Stepwise residue replacement in an antibody Fv directed at a bacterial diamine N-acetyltransferase

Target, diamine N-acetyltransferase from Cytophagales (possibly one domain of the protein): MEQIEIRKARIDDVPAIYDLVKELALFEKAPNEVSSSFDDFIQNGFQENPIFASNLIFFEGKLAGFALWYFRFSTWKGKRLYLEDLYIKEEFRSLGLGKMLLDETVLEAKRTQCTGMMWQVLDWNEPAIQFYSKYGVKFDAGWLNVHLDL

Starting binder, an antibody Fv of paired VH and VL domains: VH: QVQLVQSGAEVKKPGASVKVSCKASGYTFTSYGINWVRQAPGQGLEWMGWIMYNVGITNYAQKVQGRVTMTADTSTSTAYMDLRSLRSDDTAVYYCARFAFSEDSDLPIGLDVWGQGTTVTVSS VL: DIVMTQTPLSLSVTPGQPASISCKSSQSLFNDVIDNLLYWYLQKPGQPPQLLIYEVSNRASGVPDRFSGSGSGTDFTLKISRVEAEDVGIYYCMQMLGPPFTFGQGTKVEIK

Modelled complex:
């Protein structure tokens, strides 16, 4: 009845992914923080040796959201999947699509033989924190995110 | 059945403190956030903050920041809201409420169960 | 702070007639939330608030189907298709998209 499709992003999807990234930045009140270019997405995600990957989710043929991740290496725990973005467009929320994307990302971590996953959540976001706690995660507060622009 | 039962009414003077309890039953206490909401006489609802024990996170509304502490005791399944340096404008009914998700759809139901409320009167 | 603005603030309804309450948010907050965290509560006289609608349009358990919610963006609506005497009270919308979590001013519904 309802058609829900999750698939891996292809190079032809880059315009849509870029638009979703900008939409997410606007939603987070940081529209000017997106300094990556369209070509950055092509070069880093869709050429030889990509450093990120993404899945798209569609609801009845319409693009509804995306997940974007990359791998990192923990010298203590091995290969980890870092979830950079998980976003559902406002008009497609409350349909369980975010959970489906997160579940698919967990499956991706298993298929690629990761020892676990990592991501961030704002420490005041009660609905998100409670949602993630259902996955049996540990929350680690007390580490500062340090940024150096070059 | 899921239930939140709060401590009884309090009469306090300005500058004192009050500690309101909220005892949970009928569910796994540590798996859910407890929010505190107050309502001054004849006024609307005002969110004060929340606590989730198993995450170790509290978050307070700026209006009460520095005067409020929210804690929990897992051995008794009881949440507490301690409000210090009381003022006359802290006179209100104080509610605790649980944040929940739907079992079937995993949608966030929000504040699905509320305590009966605790009246705190601050007067000289 | 996200301001939630309800209109009207007071509503007198003949029993059996429809009622409609508007709730408008002052902004969308940044959040990688995957859900619309907009809720409706009813506070009957002398009682704590009770959940009516969650996630814009979902009825809470035990809520009659004469209650419906809709909306998107910043504009949300609660409708009661046929107001009954038991529906008297103050209706609040609430957002949980960003702190502080805020309620609308309330809409008092009365029977005329």
């Amino acid at each position: 009845m309802e058609q829900i499709e999750i698939r891996k992003a292809r190079i032809d999807d880059v315009p849509a992914i870029y638009d979703l990234v900008k939409e997410l930045a606007l939603f987070e009140k940081a529209p000017n923080e997106v300094s990556s270019s369209f070509d950055d997405f092509i070069q880093n995600g869709f050429q030889e040796n990509p450093i990120f990957a993404s899945n798209l989710i569609f609801f009845e043929g319409k693009l509804a959201g995306f997940a974007l991740w990359y791998f990192r290496f923990s010298t203590w725990k091995g290969k980890r999947l870092y979830l950079e973005d998980l976003y559902i467009k406002e008009e497609f929320r409350s349909l369980g699509l975010g959970k489906m994307l997160l579940d698919e990302t967990v499956l991706e971590a298993k298929r690629t033989q990761c020892t676990g996953m990592m991501w961030q959540v704002l420490d005041w976001n009660e609905p998100a924190i409670q949602f993630y706690s259902k996955y049996g995660v540990k929350f680690d507060a007390g580490w500062l995110n340090v940024h150096l622009d070059l | 059945q899921v239930q939140l039962v709060q401590s009884g009414a309090e009469v306090k003077k300005p500058g004192a403190s009050v500690k309101v309890s909220c005892k949970a039953s009928g569910y796994t206490f540590t798996s859910y956030g407890i929010n505190w909401v107050r309502q001054a006489p004849g006024q609307g609802l005002e969110w004060m903050g929340w606590i989730m024990y198993n995450v170790g996170i509290t978050n307070y509304a700026q209006k009460v920041q520095g005067r409020v502490t929210m804690t929990a005791d897992t051995s008794t399944s009881t949440a507490y809201m301690d409000l210090r340096s009381l003022r006359s404008d802290d006179t209100a009914v104080y509610y605790c409420a649980r944040f929940a998700f739907s079992e079937d759809s995993d949608l966030p139901i929000g504040l699905d169960v509320w305590g009966q409320g605790t009246t705190v009167t601050v007067s000289s | 702070d996200i301001v939630m603005t309800q209109t009207p603030l007071s509503l007198s309804v003949t029993p059996g007639q429809p009622a409609s309450i508007s709730c408008k948010s002052s902004q969308s907050l940044f959040n990688d939330v995957i859900d619309n965290l907009l809720y409706w509560y009813l506070q009957k006289p002398g009682q704590p608030p009770q959940l009516l609608i969650y996630e814009v349009s979902n009825r809470a358990s035990g809520v009659p189907d004469r209650f419906s919610g809709s909306g998107s963006g910043t504009d949300f609506t609660l409708k009661i298709s046929r107001v009954e005497a038991e529906d008297v009270g103050i209706y609040y919308c609430m957002q949980m998209l960003g702190p502080p979590f805020t309620f609308g001013q309330g809409t008092k519904v009365e029977i005329k």

Residues were numbered sequentially along each chain. Enzymes of this family transfer acetyl groups to polyamines. All structures and binding effects described here were calculated; none was measured.

The modelled site centred on a target helix running from Glu126 to Lys134, which offered both greasy and charged side chains. Around it lay a second helix with Leu24, Phe27 and Glu28, the strand residues Leu86 to Ile88, Gly98 and Lys99 at a helix start, and loops carrying Glu90, Arg93, Ser94 and Trp124. VH covered much of the central helix: Trp50 lay against Glu126 and Ile129, Phe99 against Glu126, Pro127 and Gln130, and Asp106 formed salt bridges with Lys99 and Lys134. VL reached the second helix, the strand and the Arg93 loop, mainly through CDR-L1. In each step below, replacements were made on the best design so far, called the reference.

Step 1 combined VH F101L with VL F101P. In CDR-H3, VH Phe101 covered target Pro127, Gln130, Phe131 and Lys134; in CDR-L3, VL Phe101 lay against Glu126. The grip of the double variant on the target was predicted to tighten, and it became the reference. VH Leu101 kept Gln130, Phe131 and Lys134 but left Pro127, while VL Pro101 made no steady contact. VL Asp35 and Asn36 gained hydrogen bonds to Arg93. One possible reason is that an aromatic ring beside the charged Glu126 had contributed little, but the two changes were not separated.

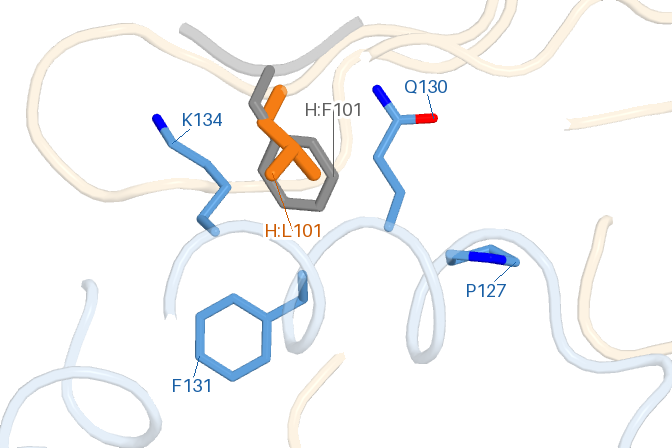
Close-up of VH F101L with target Pro127, Gln130, Phe131 and Lys134; the old side chain is gray, the new one orange and the target residues blue. Throughout, dashed lines are the polar contacts of just the one model drawn; some don't hold up in repeat predictions, and the text doesn't count them.

Step 2 was VL D35Y, in CDR-L1. Asp35 met the target only through its backbone, which hydrogen-bonded to Arg93. The predicted outcome of D35Y was a gain in binding to the target, and the variant was carried forward. Tyr35 kept the backbone bond and added contact with Pro127 and Phe131. An aromatic side chain probably suited this greasy patch better than a charged one.

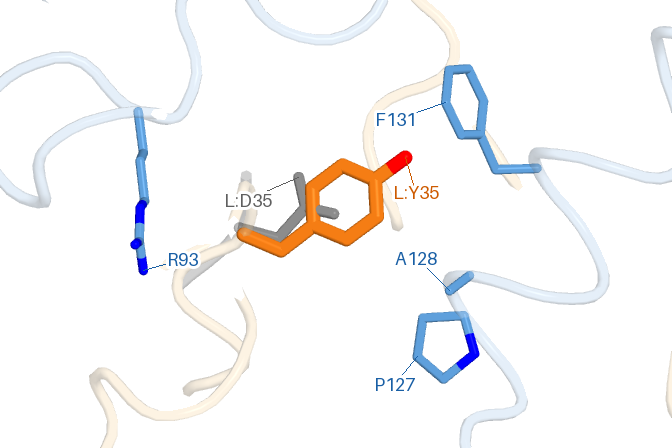
Close-up of VL D35Y with target Arg93, Pro127, Ala128 and Phe131.

Step 3 joined VH A100G, VL F30W and VL Y35R. VH Ala100 only grazed Gln130; VL Phe30 rested on Phe27 and Glu90; VL Tyr35 held Arg93, Pro127 and Phe131 as described above. The triple variant was flagged as probably much looser than the running best, so the reference stayed. Trp30 touched Phe27 and Glu28, Gly100 nothing steadily, and Arg35 only Phe131, with its backbone bond to Arg93 gone. Placing a positive charge near Arg93 may have contributed, though the three changes cannot be told apart.

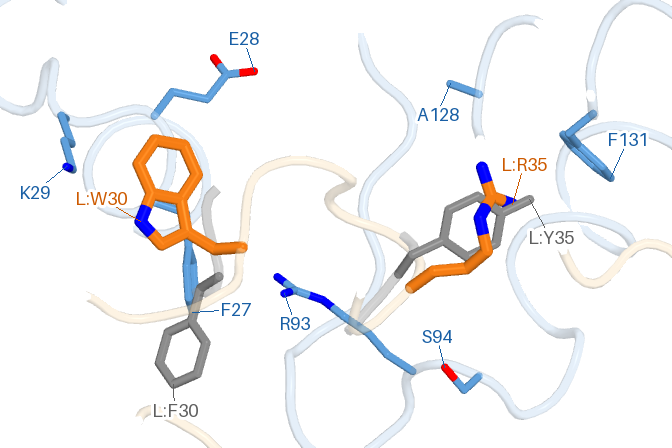
Close-up of VL F30W and Y35R with target Phe27, Glu28, Lys29, Arg93, Ser94, Ala128 and Phe131.

Step 4 was VL D32E, also in CDR-L1. Asp32 hydrogen-bonded to Arg93 through its backbone and to Asn125 through its side chain. The modelled verdict was an impaired binder, and the reference was kept. Glu32 retained both bonds and the negative charge, so the contacts do not explain the loss.

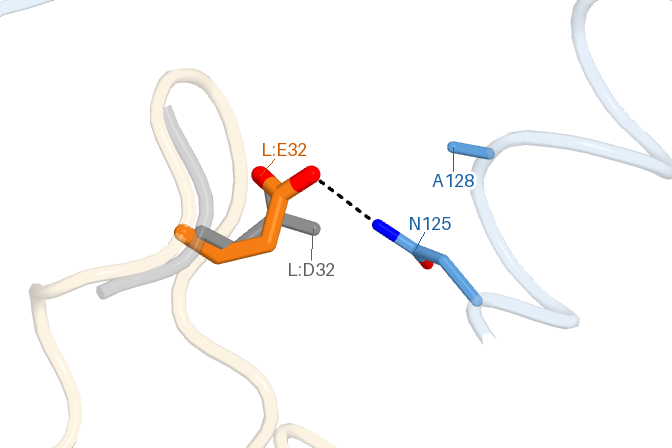
Close-up of VL D32E with target Asn125 and Ala128.

Step 5 paired VH N59M with VL E55Q. VH Asn59, in CDR-H2, lay against Trp124; VL Glu55, in CDR-L2, hydrogen-bonded to Ser94 through both backbone and side chain. The grip of this variant was predicted to loosen, and it was set aside. Met59 still covered Trp124, whereas Gln55 kept only the side-chain bond. VL Tyr35 also left Pro127, although VH Pro108 reached it. The lost backbone bond may matter, but neither replacement was tested alone.

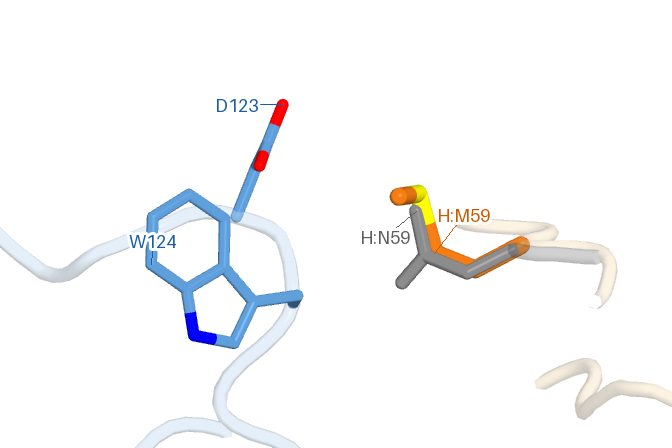
Close-up of VH N59M with target Asp123 and Trp124.

Step 6 was VH S31H, in CDR-H1, where Ser31 sat at the rim and made only slight contact with Gln130. The predicted outcome of S31H was no real change in binding to the target, and the reference stood. His31 met Gln130 just as lightly, which fits a position with little to gain or lose.

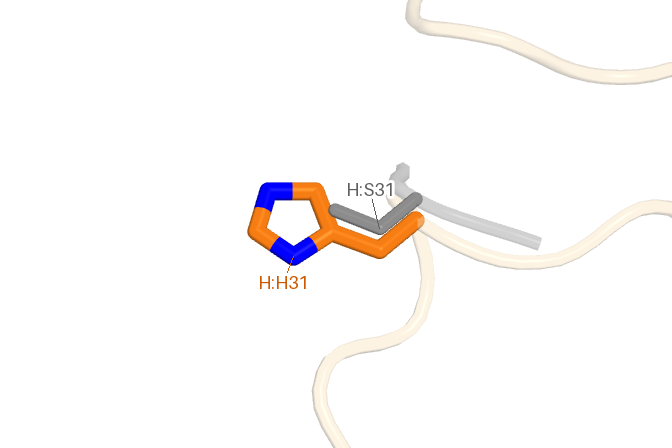
Close-up of VH S31H, with no target residue close enough to be drawn.

Step 7 combined VH G33T and VH L107A. Gly33, in CDR-H1, gave a backbone hydrogen bond to Gln130; Leu107, in CDR-H3, covered Ser94. The pair was flagged as probably far looser than the running best and was not kept. Thr33 made side-chain hydrogen bonds to Glu126 and Gln130, but Ala107 scarcely met Ser94, Phe99 left Gln130, and Asp106 lost its salt bridge with Lys99. The new polar bonds apparently did not repay these losses; which replacement caused them is unresolved.

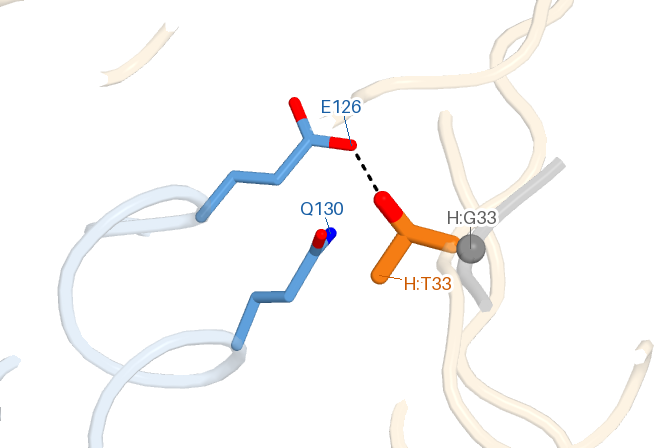
Close-up of VH G33T with target Glu126 and Gln130.

Step 8 joined VH D106Y and VL I34W. Asp106, in CDR-H3, bridged Lys99 and Lys134 and also touched Phe131; Ile34, in CDR-L1, sat among Leu86, Tyr87, Ile88 and Phe131. The modelled verdict was an equivalent binder, so the reference was retained. Tyr106 gave up the salt bridges but covered Lys99, Phe131, Lys134 and Tyr135. Trp34 held Leu86, Gly98, Phe131 and Tyr132, losing Tyr87 and Ile88. Broader aromatic contact may have offset the missing charge pairs.

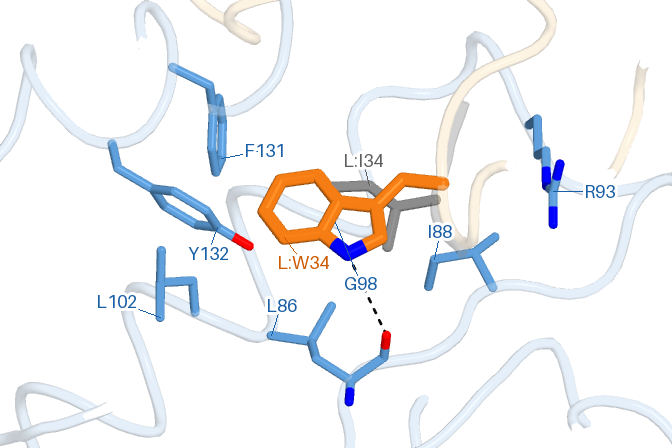
Close-up of VL I34W with target Leu86, Ile88, Arg93, Gly98, Leu102, Phe131 and Tyr132.

Step 9 brought together VH I57L, VH L101N and VL N31G. Ile57, in CDR-H2, lay on Ile129; Leu101 covered Gln130, Phe131 and Lys134; VL Asn31, in CDR-L1, lightly met Phe27, Glu28 and Lys29. The grip of this variant was predicted to loosen, and the reference remained. Contact at all three positions thinned: Leu57 only skimmed Ile129, Asn101 left Phe131, and Gly31 retained a trace of Phe27. Asp106 also lost Lys99. Polar Asn101 probably suited the Phe131 surface less well than leucine, but its share of the loss is unknown.

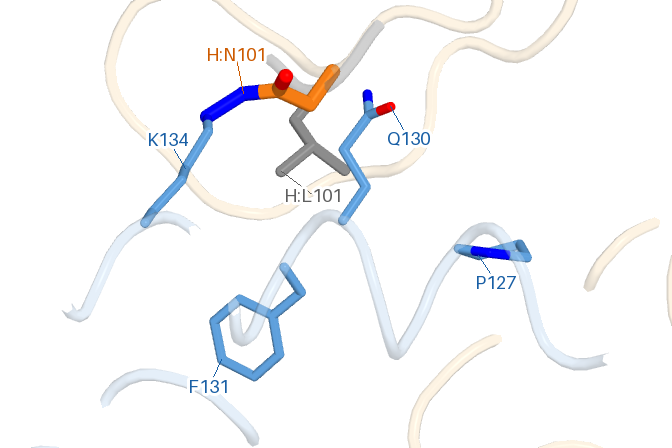
Close-up of VH L101N with target Pro127, Gln130, Phe131 and Lys134.

Step 10 combined VH S31T, VL Y35W and VL N58T. Ser31 grazed Gln130, Tyr35 covered Pro127 and Phe131 with a backbone bond to Arg93, and Asn58, in CDR-L2, hydrogen-bonded to Ser94. The predicted outcome was a gain in binding to the target, and all three replacements were carried forward. Trp35 kept every earlier contact and added Ala128. Thr31 changed nothing visible, and Thr58 lost its bond to Ser94. VL Asn31 now reached Trp124. The larger aromatic surface at position 35 is a plausible source of the gain, though not an isolated one.

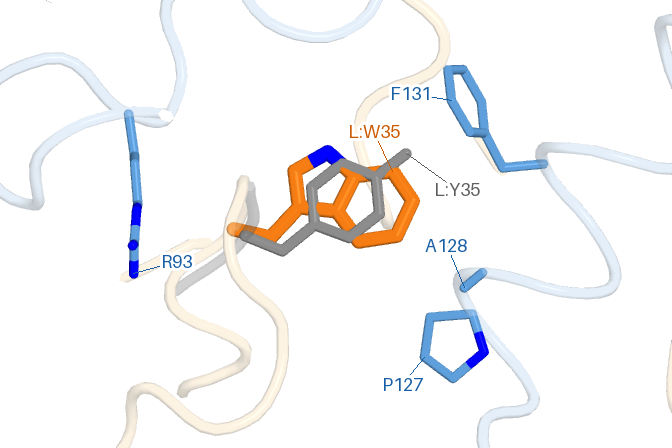
Close-up of VL Y35W with target Arg93, Pro127, Ala128 and Phe131.

Step 11 paired VH W50Y with VL I34W. Trp50, in CDR-H2, lay on Glu126 and Ile129; Ile34 now contacted Leu86, Tyr87, Ile88 and Gly98. The variant was flagged as probably much looser than the running best and was dropped. Tyr50 hydrogen-bonded to the backbone of Asp123 and kept Glu126 but left Ile129, as did VH Ile57. Trp34 gained Lys99 and Phe131 and a backbone bond with Ser94, while the Asp106–Lys99 salt bridge disappeared. Reduced greasy contact at Ile129 may be part of the cause; the replacements were not separated.

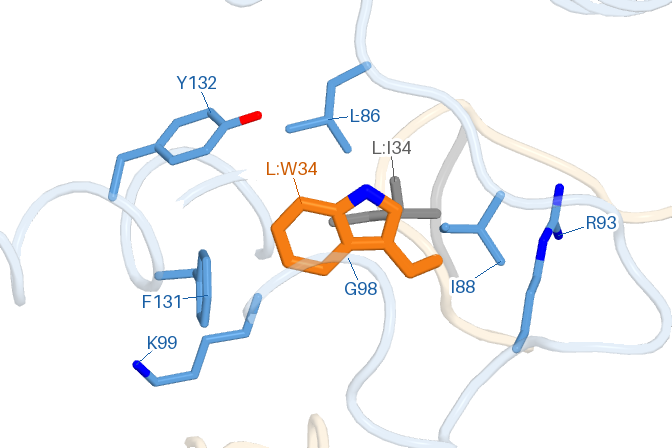
Close-up of VL I34W with target Leu86, Ile88, Arg93, Gly98, Lys99, Phe131 and Tyr132.

Step 12 joined VH N54K, VL D32L and VL V33I. Asn54, in CDR-H2, made no steady contact, and Asp32 now only brushed Arg93, Asn125 and Ala128. Val33 lay against Leu24 and Tyr87, with backbone bonds to Ile88 and Arg93. The modelled verdict was a severely impaired binder, and the reference was unchanged. Lys54 just reached Ser133, Leu32 skimmed Ala128 and Tyr132, and Ile33 lost Leu24 and its bond to Arg93. Removing a negative charge near Arg93 may have hurt, but this trio cannot show it.

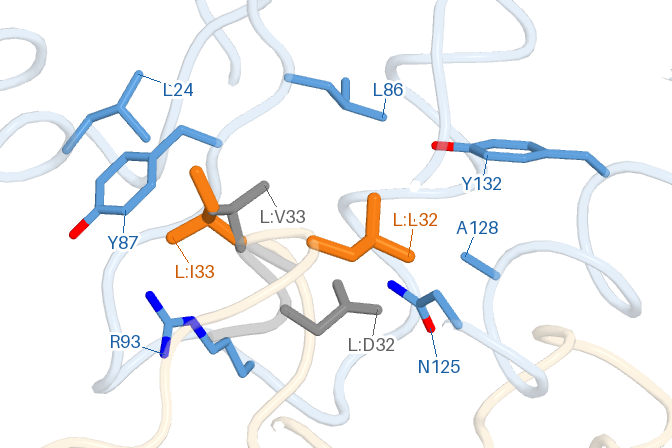
Close-up of VL V33I and D32L with target Leu24, Leu86, Tyr87, Arg93, Asn125, Ala128 and Tyr132.

Step 13 tested VL D32L alone, replacing the same lightly engaged Asp32. The grip of the variant on the target was predicted to loosen greatly, so it was not adopted. Leu32 settled against Ala128, but Val33 and Trp35 both lost their backbone bonds to Arg93. The loss can be assigned to this replacement, and the missing negative charge beside Arg93 is a likely reason.

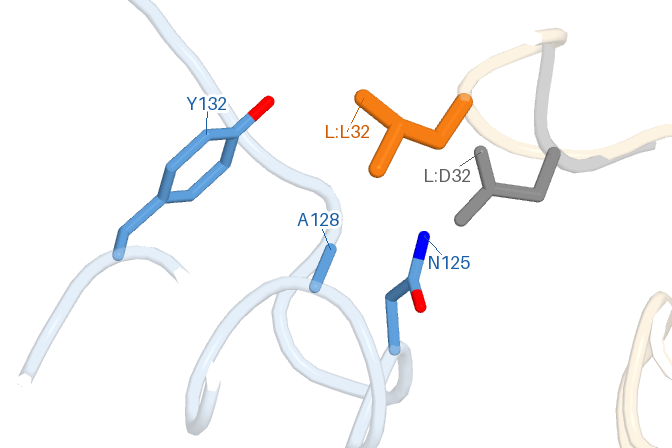
Close-up of VL D32L with target Asn125, Ala128 and Tyr132.

Step 14 combined VL D32L with VL I34F, exchanging Asp32 and the Ile34 that lined Leu86, Tyr87, Ile88 and Gly98. The predicted outcome was a loss of binding to the target, and the reference stayed. Leu32 met Asn125 and Pro127; Phe34 left Tyr87 but gained Phe131 and a backbone bond with Ser94. Trp35 lost its bond to Arg93, and Gln27 its bond to Lys29. The new contacts evidently did not compensate in the model.

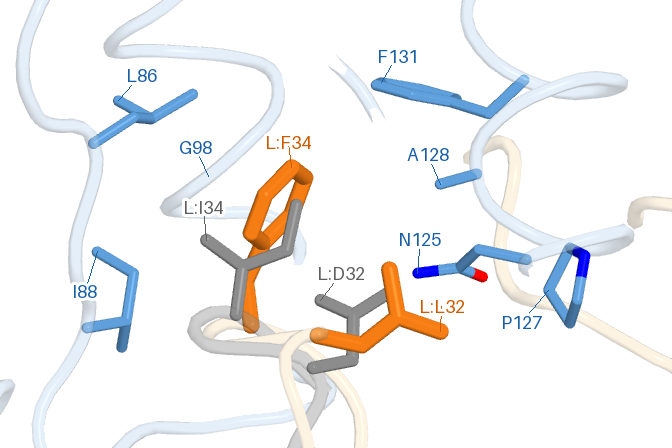
Close-up of VL I34F and D32L with target Leu86, Ile88, Gly98, Asn125, Pro127, Ala128 and Phe131.

Step 15 tested VL I34F alone, at that same Ile34. It was flagged as probably far looser than the running best, and the reference was kept. Phe34 again exchanged Tyr87 for Phe131. Asn36 and Glu55 gained bonds to Ser94, but Val33 lost both Leu24 and its bond to Arg93, and Asn31 left Trp124. The bulkier ring may have disturbed its neighbours in CDR-L1.

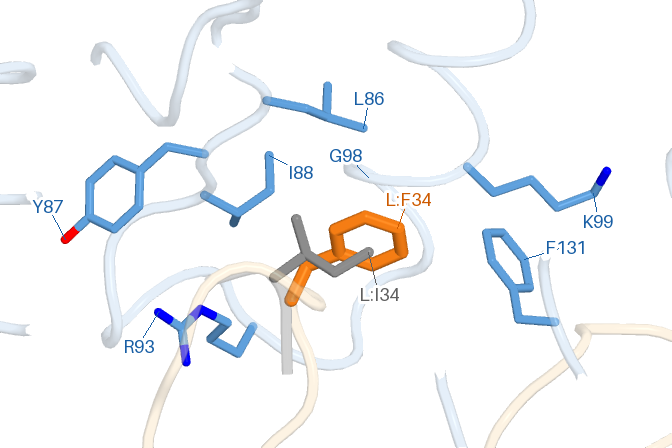
Close-up of VL I34F with target Leu86, Tyr87, Ile88, Arg93, Gly98, Lys99 and Phe131.

Step 16 paired VH T31D with VL D32L. Thr31 only grazed Gln130, and Asp32 was placed as before. The modelled verdict was a severely impaired binder, which left the reference in place. Asp31 met Gln130 no more closely. Leu32 touched Ala128 and Tyr132, while Val33 and Trp35 again lost their bonds to Arg93, the same pattern seen with D32L alone.

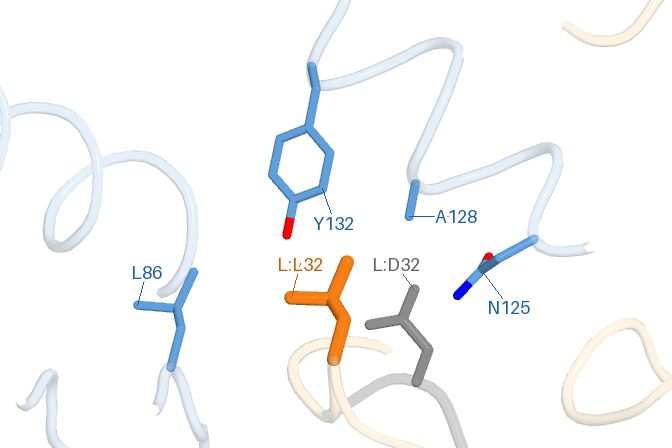
Close-up of VL D32L with target Leu86, Asn125, Ala128 and Tyr132, the old binder being laid onto the new pose.

The best design overall was therefore the step 10 variant, predicted to bind far better than the starting Fv. It differed from the start by VH S31T and F101L and VL D35W, N58T and F101P.

Best design, VH and VL: VH: QVQLVQSGAEVKKPGASVKVSCKASGYTFTTYGINWVRQAPGQGLEWMGWIMYNVGITNYAQKVQGRVTMTADTSTSTAYMDLRSLRSDDTAVYYCARFALSEDSDLPIGLDVWGQGTTVTVSS VL: DIVMTQTPLSLSVTPGQPASISCKSSQSLFNDVIWNLLYWYLQKPGQPPQLLIYEVSTRASGVPDRFSGSGSGTDFTLKISRVEAEDVGIYYCMQMLGPPPTFGQGTKVEIK

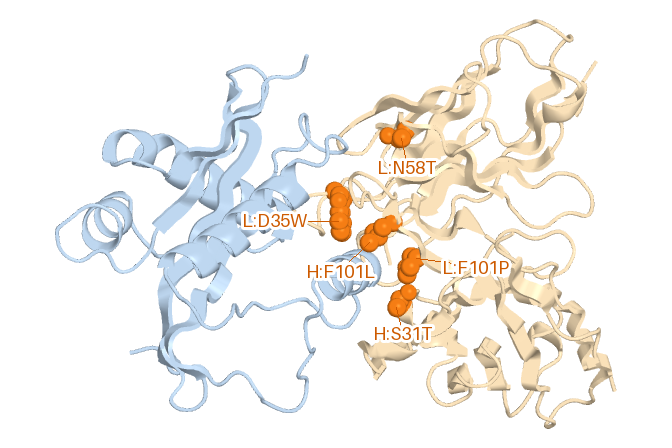
The whole complex, with the target pale blue, the binder pale orange and the side chains that differ from the start shown as orange spheres.

Taken together, the predictions favored a binder that covers the Glu126 to Lys134 helix with greasy side chains and holds the Arg93 loop through CDR-L1. VL position 35 called for a large aromatic residue: tyrosine alone brought a gain, tryptophan came with a further one, and arginine appeared in a much poorer combination. VL position 32 favored aspartate; leucine was harmful alone, and even glutamate cost binding, so negative charge by itself was not enough. VL position 34 favored isoleucine over phenylalanine, while tryptophan gave mixed results in combinations. At VH position 101, leucine was part of a gain and asparagine part of a loss. VH Trp50, Gly33 and Leu107 are best kept, though the evidence comes only from combined replacements. VH Asp106 paired with Lys99 and Lys134, yet tyrosine was tolerated there alongside VL I34W. VH position 31 mattered little as serine or histidine. What the predictions advise against is adding positive charge near Arg93, removing the negative charge at VL position 32, and crowding CDR-L1 with changes that break its backbone bonds to Arg93.